Fitting a minibinder to an IsdG-like protein

How can a small helical protein match a surface where aromatic rings, charged side chains and loops lie side by side? It has to cover the oily parts without stranding a charge away from water. That is the problem posed by this target, a putative protein from Alphaproteobacteria with distant similarity to the heme-degrading oxygenase IsdG.

Target sequence: MSKFIAMNRFKVQKGSEKDFEHVWLSRETHLHELPGFVEFHLLKGPEREDHVLYSSHTVWRSKEDFEAWTKSEQFRKAHARAGSGDVKPLYVGHPEFEGFTVLMEQTNDGTSKTPVAAE

Starting binder, 92 residues: GIPAILEALKSKRGRSAFAALMQNMAYNAYKRGDEREARRLKRLIERLQDAVEEVPPDDMPDDIKRKVIFLLGWIAEFIDRAIAAVERRRRQ

In silico complex, binder last:
């Protein structure tokens, strides 16, 4: 099974960085409860003319495990639960999701894994 | 209806327009203290979340379906913040 990486990209309005980060740092994701969850990073990227780019980066053991998460109560609860007191716009536009199948993986011990194309 | 909304969500332009509409309606409900309207919007999003899972790949490619799934989740979160904020104001 090839690992699957889910990335959701957020264009955060300049000046709203701390509010955005607070939303995520206070969020209860429940990811550790899901089969196949490997790791999660919230990433801060480059500053651009009208926003700062952020991304969530979630690694799954398989695409099937990722898909099961998107159908789970944990997914719905993570997106439904509010952690802050105020409603305010934080974004330029809306988040953009992209998913990636891992074609090659190398680790610190020097191993290299190339998943078999099984489709 | 639900099928027409799902059709619009297939394109980036349609996703952007729908997200903006939902955010405007939820924000206005919050500003008015209209919990009923905010909850009505939430039920619409939940129906869309359920419906998108049943769309076959021939009608909506998997990469697009994933974009729709995550967009609906993000909209749902925004609406929940609006509901929670209205509830907090009512209790104060």
């Amino acid at each position: 099974m090839s690992k699957f990486i889910a990335m959701n990209r957020f264009k955060v309005q300049k000046g709203s960085e701390k509010d955005f980060e607070h939303v995520w740092l206070s969020r209860e994701t429940h990811l550790h409860e899901l089969p196949g969850f490997v790791e999660f990073h919230l990433l801060k990227g480059p500053e651009r003319e009208d926003h700062v780019l952020y991304s969530s980066h979630t690694v799954w053991r398989s695409k099937e495990d990722f898909e099961a998460w998107t159908k789970s109560e944990q997914f719905r609860k993570a997106h439904a639960r509010a952690g802050s007191g105020d409603v305010k716009p934080l974004y330029v536009g809306h988040p953009e999701f992209e998913g990636f199948t891992v074609l090659m993986e190398q680790t610190n011990d020097g191993t290299s894994k190339t998943p078999v194309a099984a489709e | 209806g639900i099928p027409a909304i799902l059709e619009a969500l297939k394109s980036k332009r349609g996703r952007s327009a729908f997200a903006a509409l939902m955010q405007n309606m939820a924000y206005n409900a919050y500003k008015r203290g209209d919990e009923r309207e905010a909850r009505r919007l939430k039920r619409l999003i939940e129906r869309l979340q359920d419906a998108v899972e049943e769309v076959p790949p021939d009608d909506m490619p998997d990469d697009i379906k994933r974009k729709v799934i995550f967009l609906l989740g993000w909209i749902a979160e925004f609406i929940d913040r609006a509901i929670a904020a209205v509830e907090r104001r009512r209790r104060q």

Every structure and binding effect here is computed, not measured. Each design edits the binder and is compared with the reference, the best design so far.

1. What does I69L do in the binder's fourth helix? Prediction: the design is inferior by the score. Leucine still meets target F75, as isoleucine does, but neighboring binder F70 loses touch with target T70. The different branching may disturb the local fit.

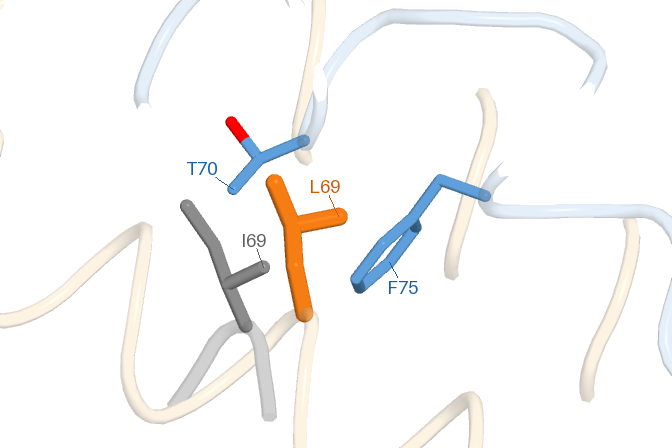
I69L near target T70 and F75, with the old side chain gray, the new one orange and target residues blue. Throughout, dashed lines are the polar contacts of just the one model drawn; the text follows the consensus of the predictions, so the two can differ.

2. How do P56L and W74Y fare together? Prediction: binding is essentially unchanged. Binder position 56 sits in a loop and makes no lasting target contact either way. In helix 4, tyrosine covers target Y91, H94 and P95 just as tryptophan does, suggesting that either ring can serve.

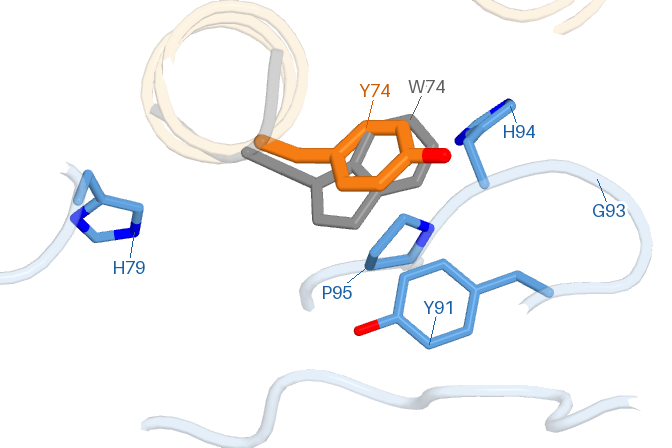
W74Y beside target Y91, H94 and P95.

3. What follows from D80Q in helix 4? Prediction: the design scores level with the reference. Aspartate only grazes target H79 and A82, while glutamine rests against target A80 and A82, and binder F70 gains target N8. These added contacts bring no evident advantage.

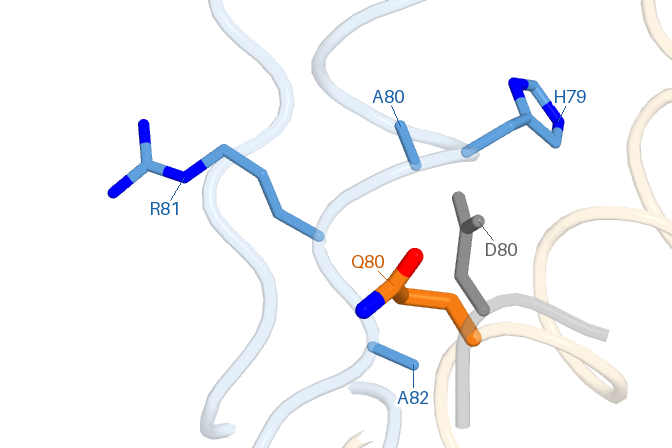
D80Q with target H79, A80, R81 and A82.

4. What about R66W with R81K, both in helix 4? Prediction: the design is expected to bind more tightly, and it becomes the reference. Binder R66 forms a salt bridge with target E67 but sits near the like charge of target K63. Tryptophan gives up the bridge, lies against both residues, keeps target F66 and F97, and adds target F4. Meanwhile, binder K81 only skims the target and avoids arginine's close approach to target R27. Broader packing and less repulsion could both help, so neither edit gets sole credit.

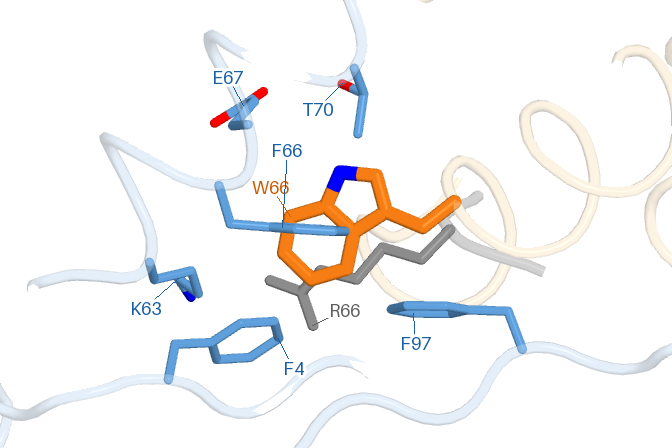
R66W among target F4, K63, F66, E67 and F97.

5. How does helix 4 respond to F70W and E77I? Prediction: the pair greatly diminishes binding. The larger ring at binder position 70 trades target F66 for H79. Isoleucine keeps target H79 but loses glutamate's salt bridge with target R27, and binder Q49 parts from target R76. A poorly fitting ring, the missing bridge or both may be responsible.

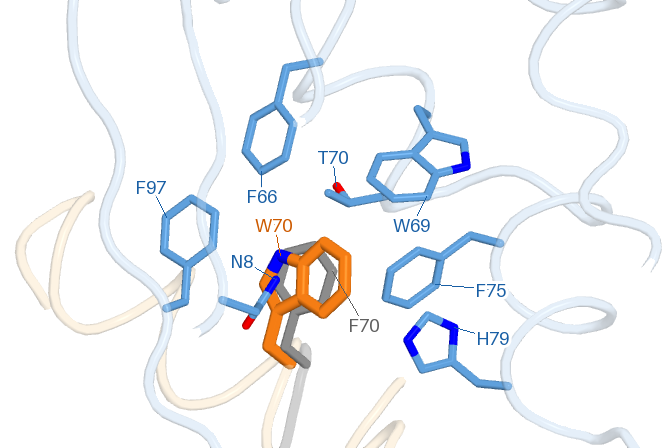
F70W with target N8, F66, W69, F75, H79 and F97.

6. What happens with F70S alone? Prediction: the design binds more weakly in the model. Serine hydrogen-bonds to target N8 and still reaches F97, but gives up the target's F66, W69 and F75. Binder D80 also loses its packing against target R81. A small polar group apparently cannot replace a ring in this aromatic cluster.

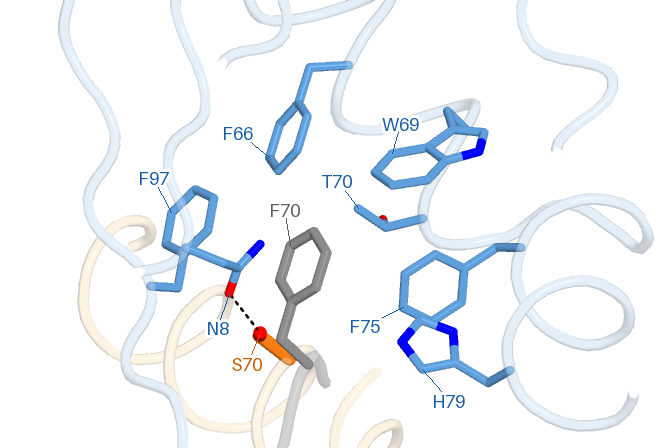
F70S with target N8, F66, W69, F75 and F97.

7. Where does K81F lead? Prediction: the score hardly moves. Lysine's glancing contacts give way to a ring lying against target A80 and V87. Binder E77 gains target A78, while binder D80 stops packing against target R81, so the gains and losses may cancel.

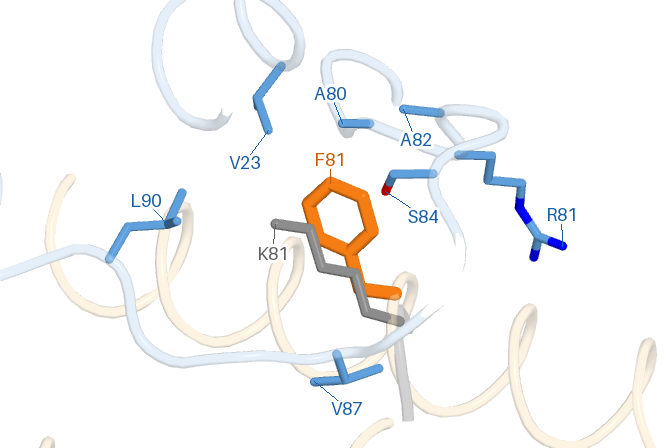
K81F near target A80, R81 and V87.

8. What comes of Y30N in helix 2 with E77D in helix 4? Prediction: the design is inferior by the score. Tyrosine leans on target V87, which asparagine scarcely reaches. Aspartate keeps glutamate's charge but loses the salt bridge to target R27 and most contact with target H79. Both side chains may be too short, though their effects cannot be separated.

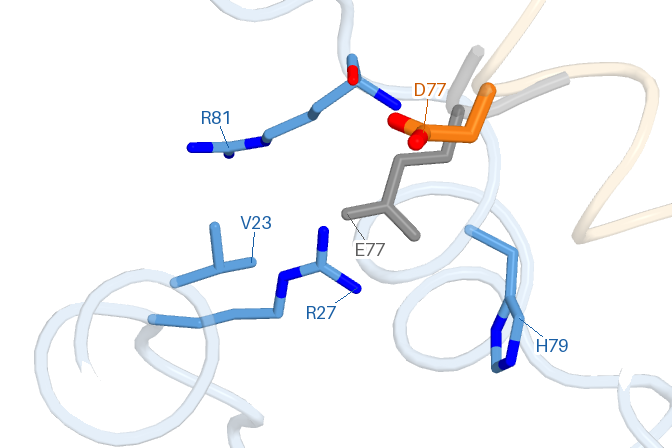
E77D alongside target R27, H79 and R81.

9. What is the effect of D80A? Prediction: the edit boosts binding, and it joins the reference. Aspartate, in this background, touches target R81 and hydrogen-bonds to its backbone. Alanine instead settles against target A82, and binder F70 regains target T70. Since glutamine makes no difference in design 3, small size or helix preference may matter more than removing the charge.

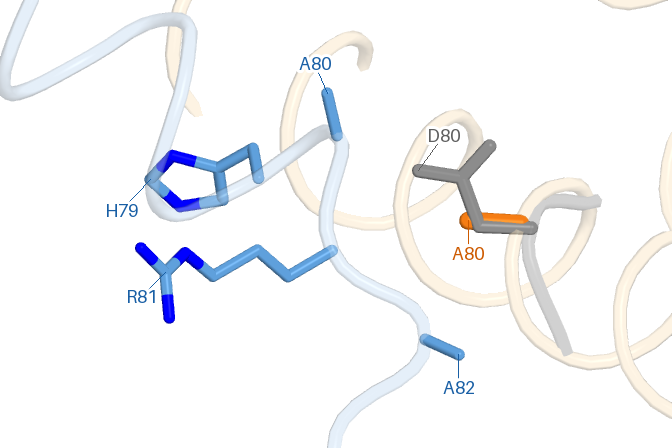
D80A beside target H79, A80, R81 and A82.

10. How do E53Y in helix 3 and F70Q in helix 4 turn out? Prediction: the design is expected to bind far more weakly. Tyrosine exchanges a salt bridge with target R76 for contact with target K71 and a hydrogen bond to the backbone of target T70. Glutamine retains only target F97 from the aromatic cluster. That loss echoes F70S, but E53Y may share the blame.

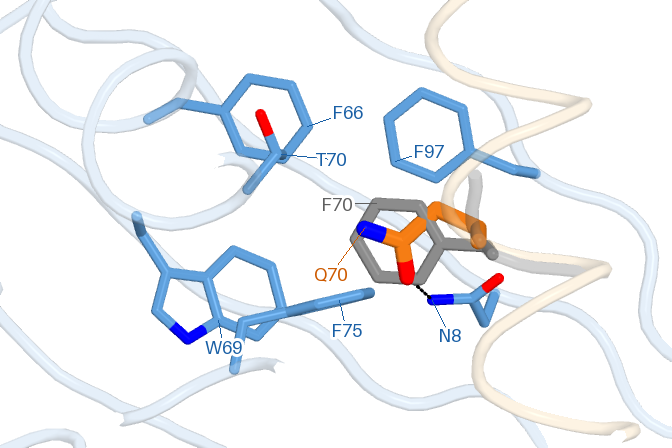
F70Q among target F66, W69, T70, F75 and F97.

11. What does V52L change in helix 3? Prediction: binding stays about the same. Neither valine nor leucine holds a contact with the target, which fits a mild swap having little effect.

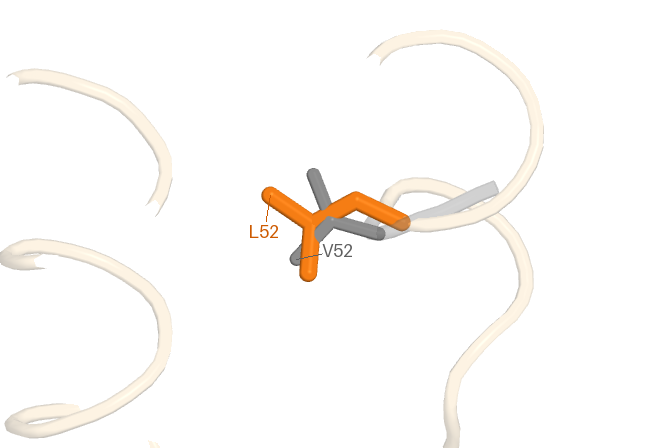
V52L, with no target residue near enough to draw.

12. How does G73A play out in helix 4? Prediction: the design is superior by the score and becomes the reference. Glycine only brushes target H79, whereas alanine sits against both target F75 and H79. The added methyl group probably fills a small gap, and it may also steady the helix.

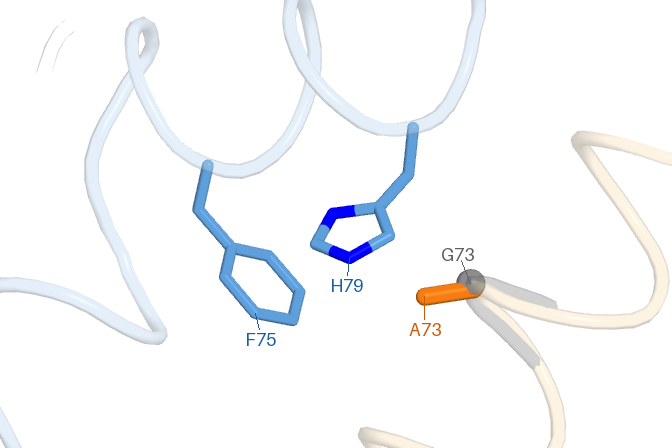
G73A next to target F75 and H79.

13. What do A17E in helix 2 and K81Q in helix 4 bring? Prediction: there is no clear change in binding. Binder position 17 has no stable target contact before or after. Glutamine drops lysine's contact with target A82 and just skims target V87. Binder K12 gains a salt bridge to target E96, and binder R88 a hydrogen bond to the backbone of target G85, yet neither visibly pays off.

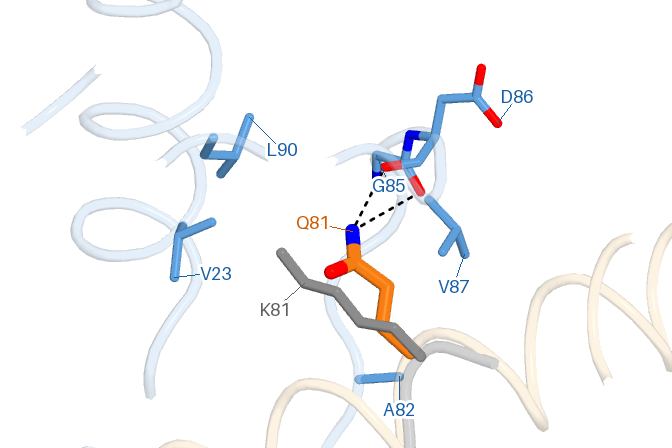
K81Q near target A82, G85 and V87.

14. What results from W66T? Prediction: the edit diminishes binding. Threonine keeps target F66 and F97 but misses target F4, K63 and E67, and binder I69 loses target T70. Both side chains are uncharged, so tryptophan's broad surface seems valuable in itself.

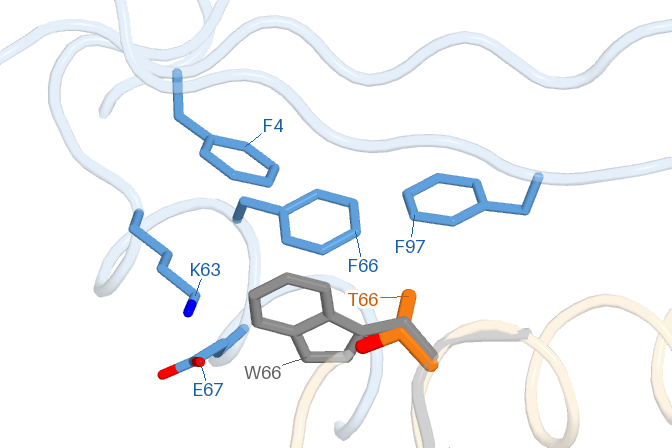
W66T with target F4, K63, F66, E67 and F97.

15. How does F78D in helix 4 compare? Prediction: the design is far inferior by the score. Phenylalanine rests on target V87. With aspartate, the binder cannot be placed reliably, so there are no new contacts to interpret. A charge facing that oily side chain is a plausible cause.

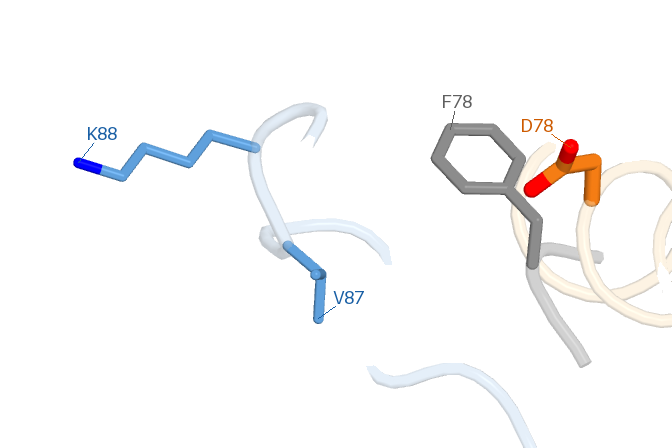
F78D with target V87 and K88.

16. What does A73P do? Prediction: the design binds more weakly in the model. Proline touches target F75 and H79 as alanine does, but binder Q49 and D50 lose target R76, and binder K67 loses its salt bridge to target E98. Proline cannot donate a backbone hydrogen bond, so it may distort helix 4 and shift the interface.

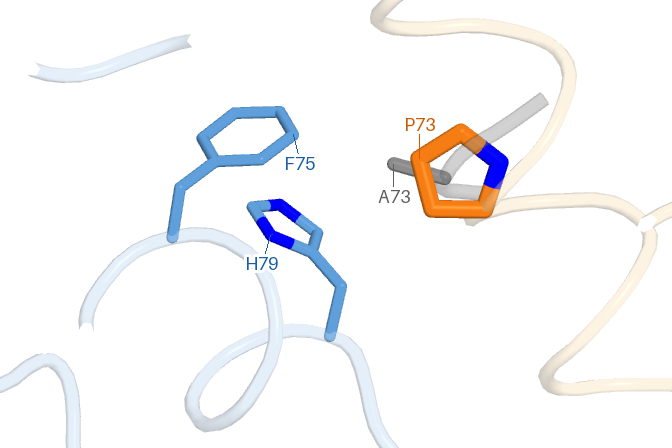
A73P next to target F75 and H79.

The best design overall is design 12, carrying R66W, G73A, D80A and R81K. It is far superior to the start by the score, and its interface is predicted with confidence.

Final binder: GIPAILEALKSKRGRSAFAALMQNMAYNAYKRGDEREARRLKRLIERLQDAVEEVPPDDMPDDIKWKVIFLLAWIAEFIAKAIAAVERRRRQ

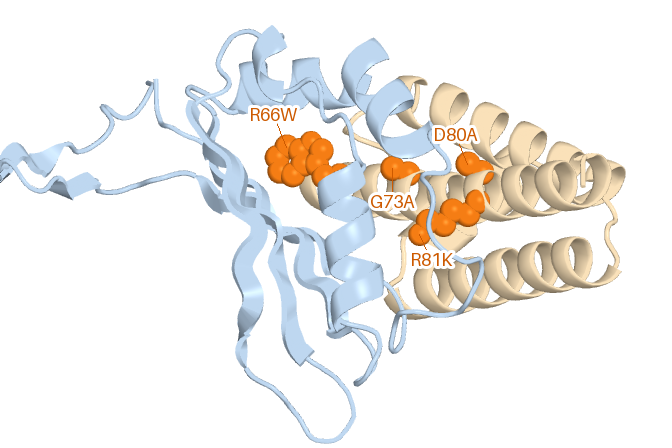
The final complex, with the target pale blue, the binder pale orange and side chains that differ from the start as orange spheres.

What does this target want from a binder? The predictions favor an aromatic face on helix 4. Binder W66 spreads across target F4, K63, F66, E67 and F97, while binder F70 fits among target F66, W69, F75 and F97. Tryptophan or tyrosine at binder position 74 covers target Y91, H94 and P95, and binder F78 meets target V87, joined by Y27 and Y30 from binder helix 2.

Among these rings, the predictions favor isoleucine at binder position 69 and alanine at 73 and 80, while 81 accepts lysine, phenylalanine or glutamine. The best model also keeps salt bridges from binder D50, K67 and E77 to target R76, E98 and R27, respectively, though no design isolates their value.

On the binder, the predictions argue against serine at 70, threonine at 66, proline at 73 and especially aspartate at 78. Other replacements of binder F70, and those of E77, also call for caution, although that evidence comes only from paired edits.